A binder for this site on PqqD, the pyrroloquinoline quinone biosynthesis peptide chaperone from Kribbella, has to satisfy a chemically mixed surface. Its helices present leucines alongside both acidic and basic side chains, with a strand and loops at the margins. Covering the nonpolar atoms therefore risks burying charges that would otherwise be solvated.

Target sequence: MTAEPEGALSGTATPQIRPRIRRGVRLSHDSVRNTPVVLHPEGVLILNATATAVLELCDGERSLTEITSLLADRYDEVRPEQIRSLLDRLADKQVVEWT

Starting nanobody: QVQLVESGGGLVQAGDSLRLSCAASGRTSSLVAVAWFRQAPGKEREFVAAIRLRIDYTYYADSVRGRFTISKDNAKNTVNLRMNSLKSEDTAIYYCAARRVVGPGGPSRPGEYDYWGQGTQVTVSS

Here is the predicted structure of the unmutated complex.
Amino acid sequence: MTAEPEGALSGTATPQIRPRIRRGVRLSHDSVRNTPVVLHPEGVLILNATATAVLELCDGERSLTEITSLLADRYDEVRPEQIRSLLDRLADKQVVEWT
Amino acid sequence: QVQLVESGGGLVQAGDSLRLSCAASGRTSSLVAVAWFRQAPGKEREFVAAIRLRIDYTYYADSVRGRFTISKDNAKNTVNLRMNSLKSEDTAIYYCAARRVVGPGGPSRPGEYDYWGQGTQVTVSS
């Protein structure tokens, strides 16, 4: 979800959203499960391939549009709304933040 | 706008060790993986090893597993390939390559790499 208020304003430009992995959160690989993971202070989150690729691109410098374009070149079934939904869930879990 | 420069190649004897380095410059924060490929005369470029930079995960071709080690050095902004127990069949031009995103097929496909170095020659004599 964009970090903008809706409903009260029309014609206002939407801020550029640039996701970044939060401080204290790391990407890693779990050798026991042989799978990529997120390590954060409250636990471990198991990642699938698409989520891993998205998070690798979350550097605070790439827009959602740029991230979507890079993934669409490599993943046949990736749509912009799926990436936005994934990022919103990760923000809710305190894994990413918007900049 | 990423430049990759390999170094460390040379002539060695079978059984020797050698260390290659790949120095990256430019917009290097955009990179998510770095790989080494090699090409012997008359052969196609083949995958050697890769490292996924943000998760520190490594991949190796079967022909080098156990003998070669890929690693990164954040202080020097380099990716290194330590090659132990070298054999004559390791003779090749070694190329560093880097990519901005890893797809579902993993890191071994040369066509998926965005940036390439000019290569460094490794020659292993018997």
């Amino acid at each position: 979800m964009t970090a903008e208020p809706e409903g009260a304003l029309s014609g206002t430009a939407t801020p550029q959203i640039r996701p970044r992995i939060r401080r204290g959160v790391r990407l890693s690989h779990d050798s026991v499960r042989n799978t990529p993971v997120v390590l954060h202070p409250e636990g471990v989150l198991i990642l699938n391939a698409t989520a891993t690729a998205v998070l690798e691109l979350c550097d605070g410098e790439r827009s959602l549009t740029e991230i979507t374009s890079l993934l669409a070149d490599r993943y046949d079934e990736v749509r912009p709304e799926q990436i936005r939904s994934l990022l919103d869930r990760l923000a809710d879990k305190q894994v990413v933040e918007w900049t | 706008q990423v430049q990759l420069v390999e170094s460390g190649g040379g002539l060695v004897q079978a059984g020797d060790s050698l260390r290659l380095s790949c120095a990256a410059s430019g917009r290097t924060s955009s990179l998510v993986a770095v790989a080494w490929f090699r090409q012997a005369p008359g052969k196609e470029r083949e995958f050697v090893a890769a490292i996924r930079l943000r998760i520190d995960y490594t991949y190796y071709a079967d022909s080098v597993r156990g003998r070669f080690t890929i690693s990164k050095d954040n202080a020097k902004n380099t990716v290194n390939l330590r090659m132990n127990s070298l054999k004559s069949e390791d003779t090749a031009i070694y190329y560093c390559a880097a990519r901005r995103v890893v797809g579902p097929g993993g890191p071994s496909r040369p066509g998926e790499y965005d940036y390439w170095g000019q290569g460094t020659q490794v020659t292993v004599s018997s």

Residues are numbered sequentially along each chain, without an antibody numbering scheme. All structures and outcomes here come from computation, not measurement.

In the starting model, the nanobody's Val32, Arg52 and Arg54 surround target Glu56, with Arg52 forming a salt bridge. Its Ile55 and Tyr57 lie along the target strand from Leu27 to His29, while CDR3 meets target Arg74 and Tyr75. Each trial mutates the binder and is compared with the baseline, the best design up to that point.

## Trial 1: G103P

With G103P in CDR3, computed binding goes down. The glycine only grazes target Arg74 and Tyr75. Proline rests against Arg74, but the binder's neighboring Pro104 loses its own contact there, so the added ring seems to redistribute packing without improving it.

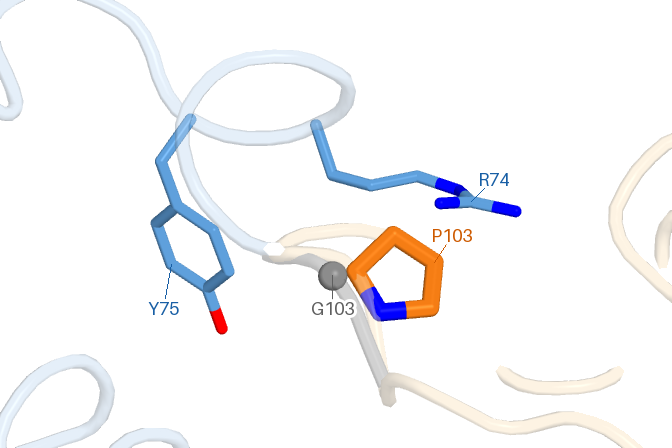
G103P near target Arg74 and Tyr75, with the old side chain in gray, the new one in orange and target residues in blue. In every panel, a dashed line is a polar contact in that particular model; the description keeps to bonds found in a majority of the models.

## Trial 2: L31W, V102M, P104L, E112Y

Combining L31W in CDR1 with V102M, P104L and E112Y in CDR3 gives a design predicted to bind far worse. It cannot be placed reliably on the target. In the baseline, Leu31 and Glu112 skim target Arg62 and Arg74 respectively, Val102 makes a backbone hydrogen bond to Tyr75, and Pro104 covers Arg74 and Tyr75. No single mutation can be blamed.

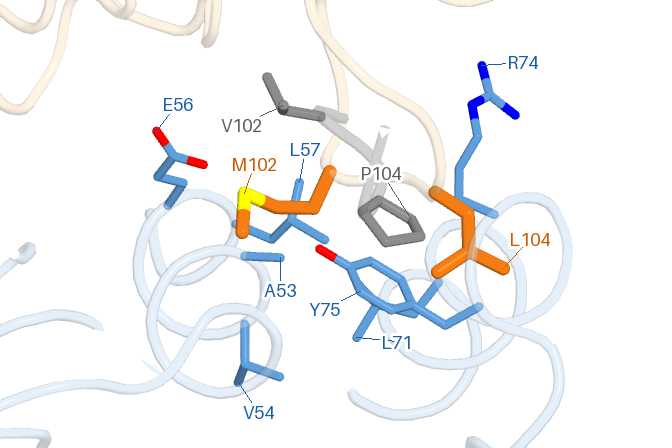
V102M and P104L laid onto the baseline pose, near target Leu57, Leu71, Arg74 and Tyr75.

## Trial 3: V32R

V32R in CDR1 sends computed binding sharply down. Valine sits against target Glu56, whereas the arginine variant has no dependable bound arrangement. Although a positive charge might seem suited to the glutamate, the binder's Arg52 and Arg54 are already there, and another arginine may bring crowding and repulsion.

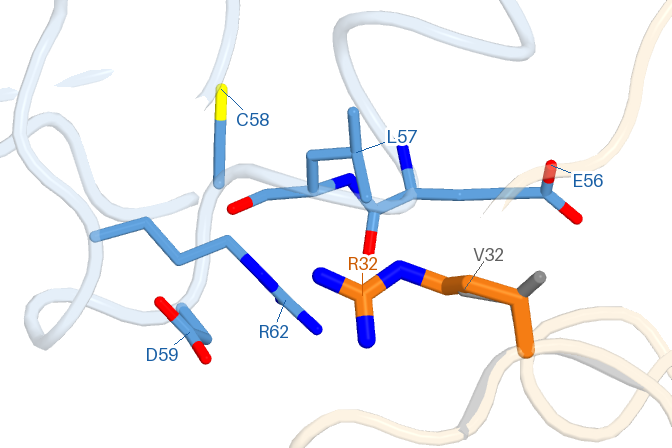
V32R superimposed on the baseline pose, near target Glu56, Asp59 and Arg62.

## Trial 4: V102P

V102P leaves computed binding about level. The backbone hydrogen bond to target Tyr75 disappears, and proline instead contacts Ala53 and Leu57 on the target helix. The binder's Arg100 gains a backbone hydrogen bond to target Arg62, at the price of bringing positive charges together. These changes may cancel, and the baseline stays.

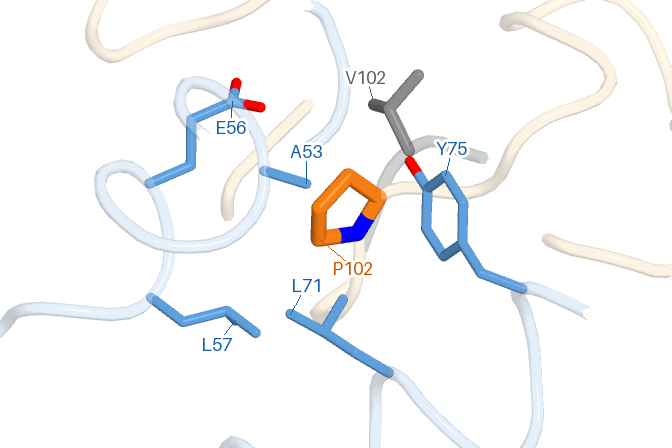
V102P among target Ala53, Glu56, Leu57, Leu71 and Tyr75.

## Trial 5: G103Y

The G103Y variant is predicted to bind about as well as the baseline. Tyrosine lies against target Arg74, which glycine hardly reaches, but the binder's Val101 gives up that same contact. One unfavorable charge pairing also replaces another, as binder Arg99 leaves target Arg74 and binder Arg100 approaches target Arg62. There is evidently room for a ring, with no net benefit.

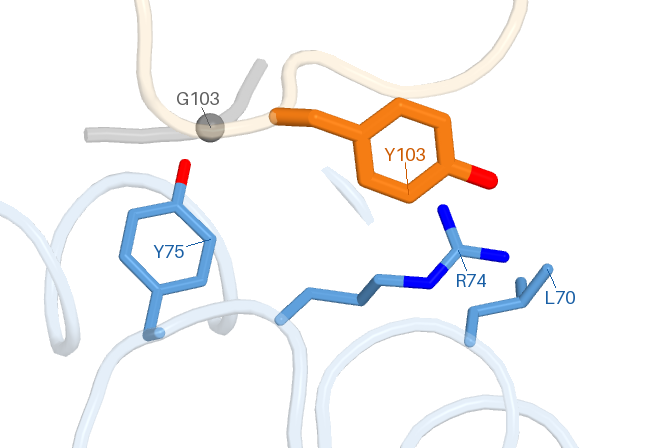
G103Y beside target Leu70, Arg74 and Tyr75.

## Trial 6: V101F

Computed binding goes down with V101F in CDR3. Phenylalanine keeps valine's contact with target Arg74 and extends to Leu57 and Leu71, seemingly good nonpolar partners. However, binder Val102 loses its backbone hydrogen bond to target Tyr75, and binder Arg100 presses against target Arg62, gaining a backbone hydrogen bond but meeting a like charge. The larger side chain probably disturbs how the loop sits.

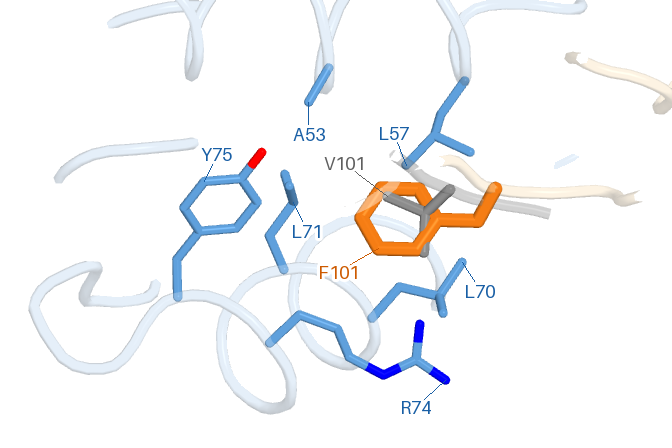
V101F with target Leu57, Leu71, Arg74 and Tyr75.

## Trial 7: I55L

I55L in CDR2 is predicted to bind better and becomes the baseline. Isoleucine touches target Leu27 and Ser28. Leucine retains both and also reaches Pro36, Thr52 and Glu56, bridging the target's strands and helix. Since the residues are isomers, shape is the likely explanation: moving the branch away from the backbone appears to fit this space more fully.

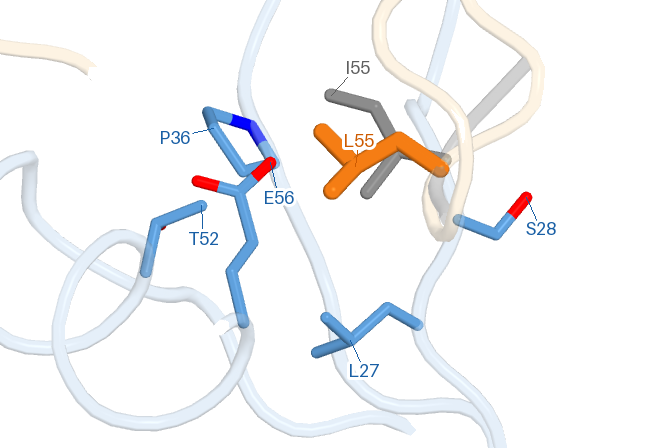
I55L among target Leu27, Ser28, Pro36, Thr52 and Glu56.

## Trial 8: V102P

On the Leu55 baseline, V102P again makes little difference to computed binding and is not kept. Proline trades the hydrogen bond to target Tyr75 for contact with Ala53, Glu56 and Leu57. Binder Arg100 approaches target Arg62 as before, and binder Glu112 gains a salt bridge to target Arg74. Possibly offsetting this, the binder's Arg52 and Leu55 stop packing against target Glu56, and its Tyr57 loses a hydrogen bond to target Asn34.

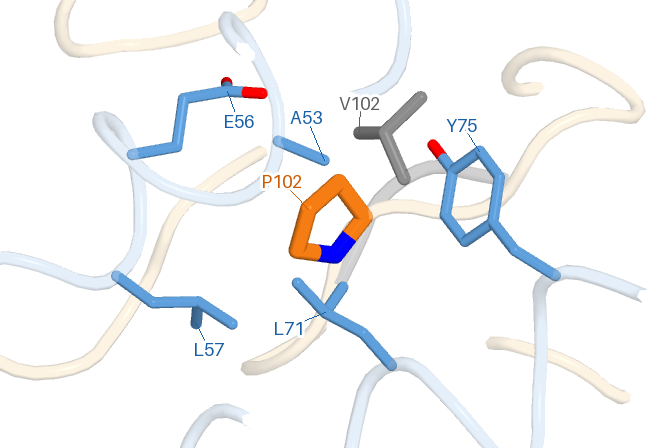
V102P near target Ala53, Glu56, Leu57 and Tyr75.

## Trial 9: L55I, T58A, V101P, V102Y

Together, L55I, T58A, V101P and V102Y lower computed binding greatly. No trustworthy complex emerges. The set reverses the leucine gain and replaces both Val101, now against target Leu70 and Arg74, and Val102, whose backbone bonds to Tyr75. Binder Thr58 has no consistent target contact to lose. The individual contributions cannot be separated.

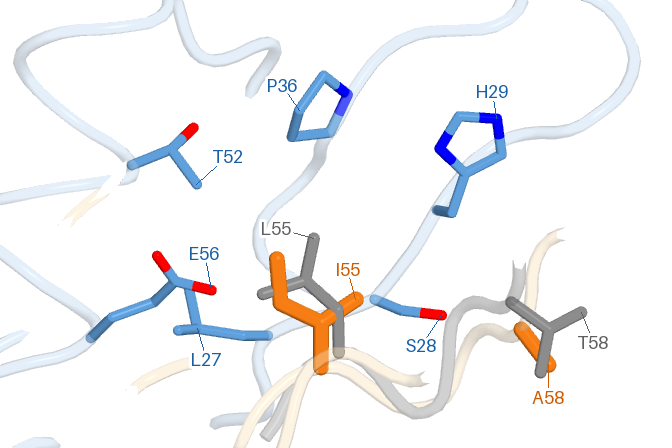
L55I and T58A near target Leu27, Ser28, His29, Pro36, Thr52 and Glu56.

## Trial 10: V101W

With V101W, the nanobody is predicted to bind much worse. Tryptophan exchanges valine's contact with target Leu70 for Leu57, Leu71 and Tyr75, while keeping Arg74. CDR2 loosens at the same time: Arg52 no longer packs against target Glu56, Leu55 leaves Thr52, and Tyr57 loses its bond to Asn34. As with phenylalanine, bulk here seems to win local contact at the expense of the wider fit.

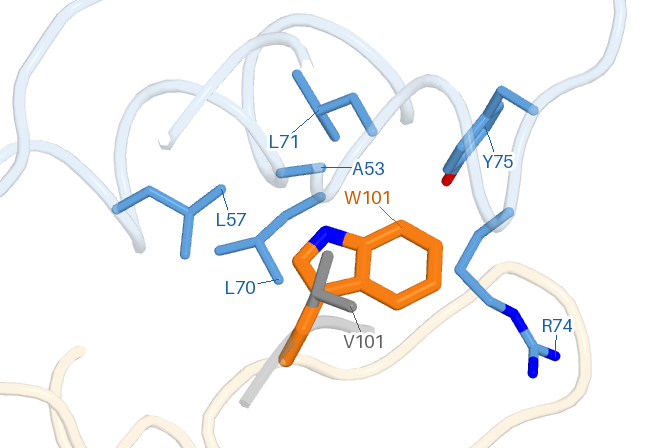
V101W with target Leu57, Leu70, Leu71, Arg74 and Tyr75.

## Trial 11: L55W

Computed binding falls with L55W. The indole contacts target Leu27, Leu55 and Glu56 and hydrogen-bonds to the glutamate, but gives up Ser28, Pro36 and Thr52. Binder Arg54 also loses its hydrogen bond to the backbone of target Leu55, and binder Arg100 leaves target Leu70. Taken with isoleucine, this suggests that leucine's shape matters more than added size.

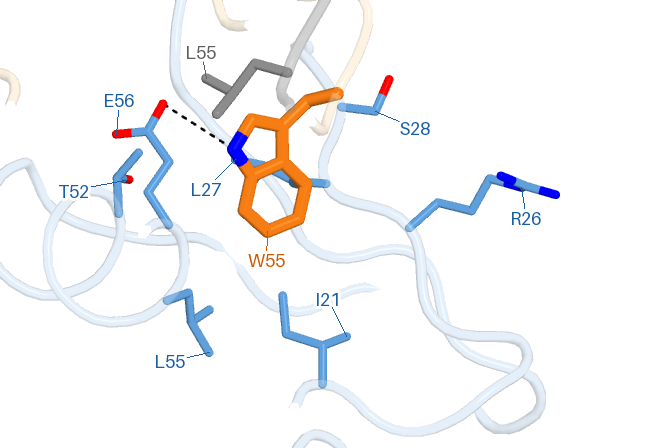
L55W among target Leu27, Ser28, Thr52, Leu55 and Glu56.

## Trial 12: Y57H

Y57H in CDR2 raises computed binding and joins Leu55 in the baseline. Histidine preserves tyrosine's contact with target His29 but lacks its hydrogen bond to Asn34. That bond is apparently dispensable. The smaller ring may sit more easily on the strand, though the contacts do not explain the gain.

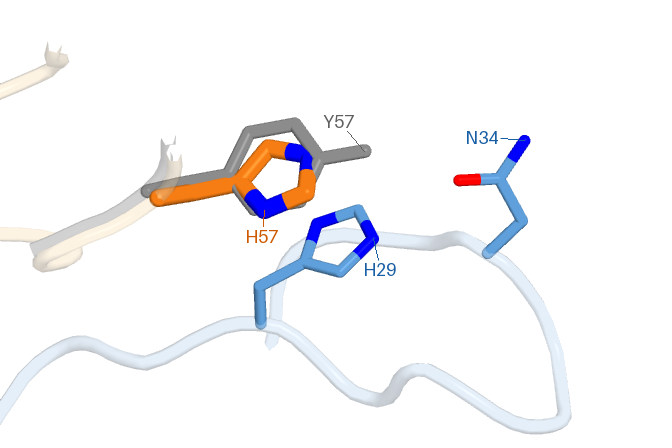
Y57H beside target His29 and Asn34.

## Trial 13: S29Q, R54V, H57S, R100Q

The combination of S29Q, R54V, H57S and R100Q is predicted to bind far worse. Valine still touches target Glu56 but cannot make arginine's hydrogen bonds to the backbone of target Leu55, Glu56 and Cys58. Ser57 loses target His29, Gln100 only brushes target Leu70, and binder Leu55 withdraws from target Thr52 and Glu56. Gln29 adds a backbone hydrogen bond to target Arg62. A weakened CDR2 patch is a plausible cause, but no mutation is isolated.

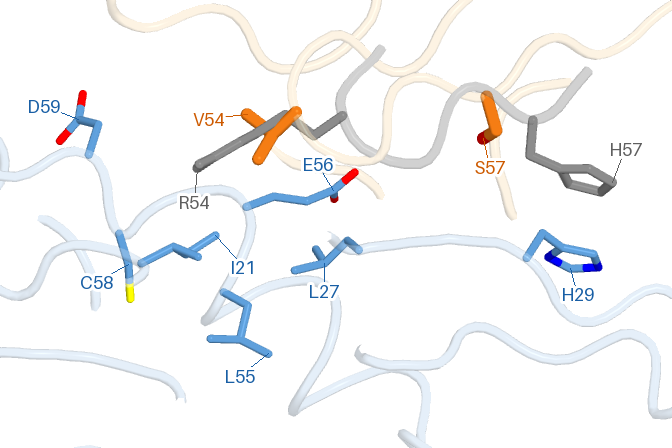
R54V and H57S near target His29, Leu55, Glu56 and Cys58.

## Trial 14: V102G

V102G leaves computed binding essentially unchanged, so valine stays. Glycine loses the backbone hydrogen bond to target Tyr75 and makes only slight contact with Ala53, Glu56, Arg74 and Tyr75. Together with the proline trials, this implies that neither the valine side chain nor that bond is essential.

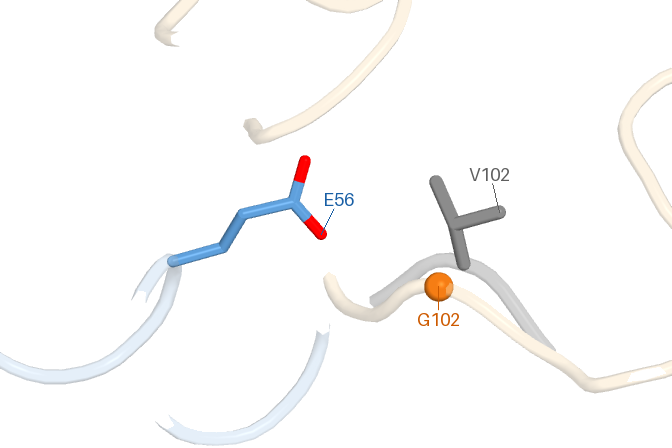
V102G near target Glu56.

## Trial 15: V101E

Computed binding drops steeply with V101E. Valine lies against target Arg74, but the glutamate variant yields no reliable placement. A salt bridge to the arginine might seem available, yet this position also faces the target's leucines. A carboxylate there would probably lose water without adequate compensation.

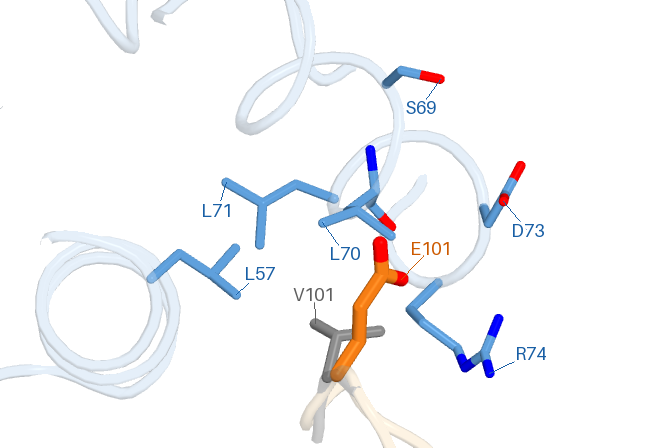
V101E overlaid on the baseline pose, near target Leu57, Leu70, Leu71, Asp73 and Arg74.

## Trial 16: E112F

E112F in CDR3 is predicted to bind much worse. In this baseline, glutamate takes part in a backbone hydrogen bond with target Arg74, while the phenylalanine variant cannot be positioned with confidence. Removing a negative charge near that arginine is a likely cost. The tyrosine in trial 2 fits this reading, although it came with other mutations.

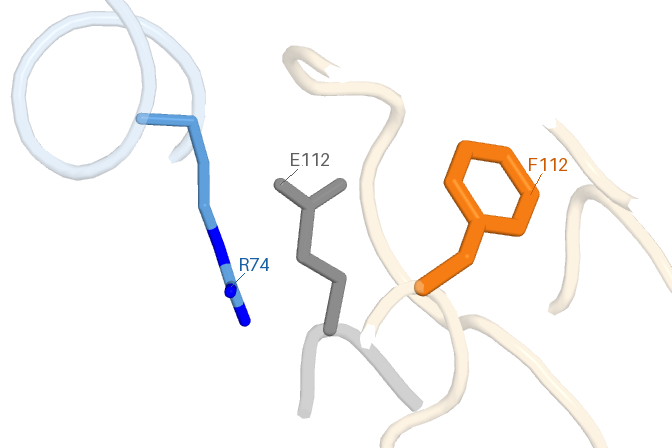
E112F beside target Arg74.

## Trial 17: S30K

Computed binding holds roughly steady with S30K in CDR1, and serine is retained. Lysine keeps the backbone hydrogen bond to target Arg62 and adds side-chain contact with it. The extra packing may be offset by repulsion between the positive charges.

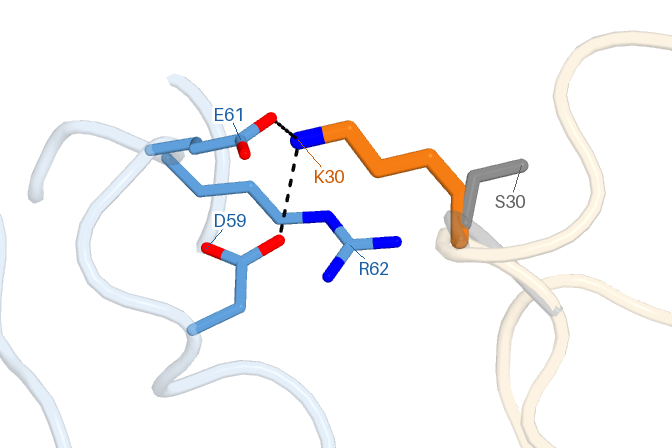
S30K near target Asp59, Glu61 and Arg62.

## Trial 18: R54K, R99M, V102F, G103P

With R54K, R99M, V102F and G103P together, computed binding goes up, and the set is adopted. Lysine keeps the packing and backbone hydrogen bond at target Glu56, loses the bonds to target Leu55 and Cys58, and lies near the like-charged Arg62. Methionine has no steady target contact but removes a positive charge beside target Arg74, which gains a salt bridge from binder Glu112. Phe102 preserves the backbone bond to target Tyr75, and Pro103, like glycine, only grazes Arg74 and Tyr75.

Better charge balance around Arg74 is a reasonable explanation, but no mutation can be credited alone. G103P by itself was unfavorable in trial 1, so its effect either depends on context or is outweighed here.

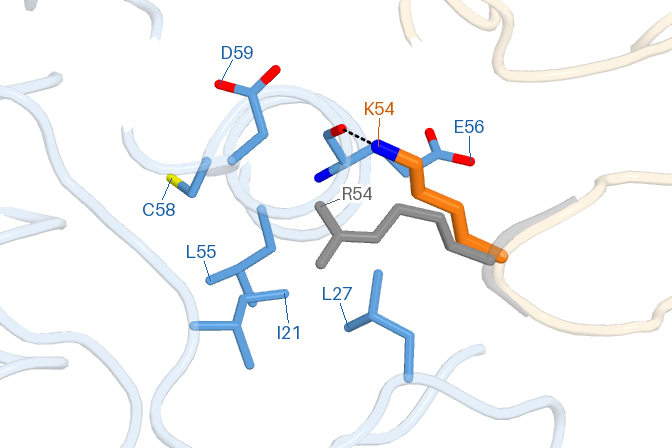
R54K near target Leu55, Glu56, Cys58 and Asp59.

## What the target asks of a binder

The best design overall carries R54K, I55L, Y57H, R99M, V102F and G103P. It is predicted to bind far better than the starting nanobody, with a confidently modelled interface.

Final sequence: QVQLVESGGGLVQAGDSLRLSCAASGRTSSLVAVAWFRQAPGKEREFVAAIRLKLDHTYYADSVRGRFTISKDNAKNTVNLRMNSLKSEDTAIYYCAAMRVFPPGGPSRPGEYDYWGQGTQVTVSS

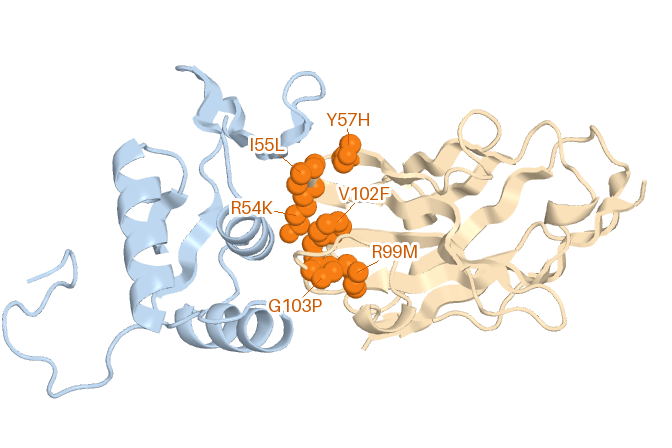
The final complex, with the target in pale blue, the binder in pale orange and side chains that differ from the start as orange spheres.

The predictions favor a binder that holds two regions of the target. Around target Glu56, they favor a compact Val32, a salt bridge from Arg52 and a basic residue at position 54 that can hydrogen-bond to the target backbone. Beside these, binder Leu55 fills the space between strands and helix, and His57 lies against target His29.

Around target Arg74, they favor a small nonpolar Val101, packing from Pro104, and the acidic Glu112 and Asp114 as salt-bridge partners. A neutral residue at binder position 99 may help, though it is never tested alone. Binder positions 30 and 102 accept the single substitutions tried, while position 103 takes tyrosine without benefit and proline with mixed results.

The changes to avoid are arginine at binder position 32, tryptophan at 55, large aromatic rings or glutamate at 101, and an aromatic replacement for Glu112. On this surface, computed binding appears to reward side chains that fit without displacing their neighbors, and charges that match their whole surroundings.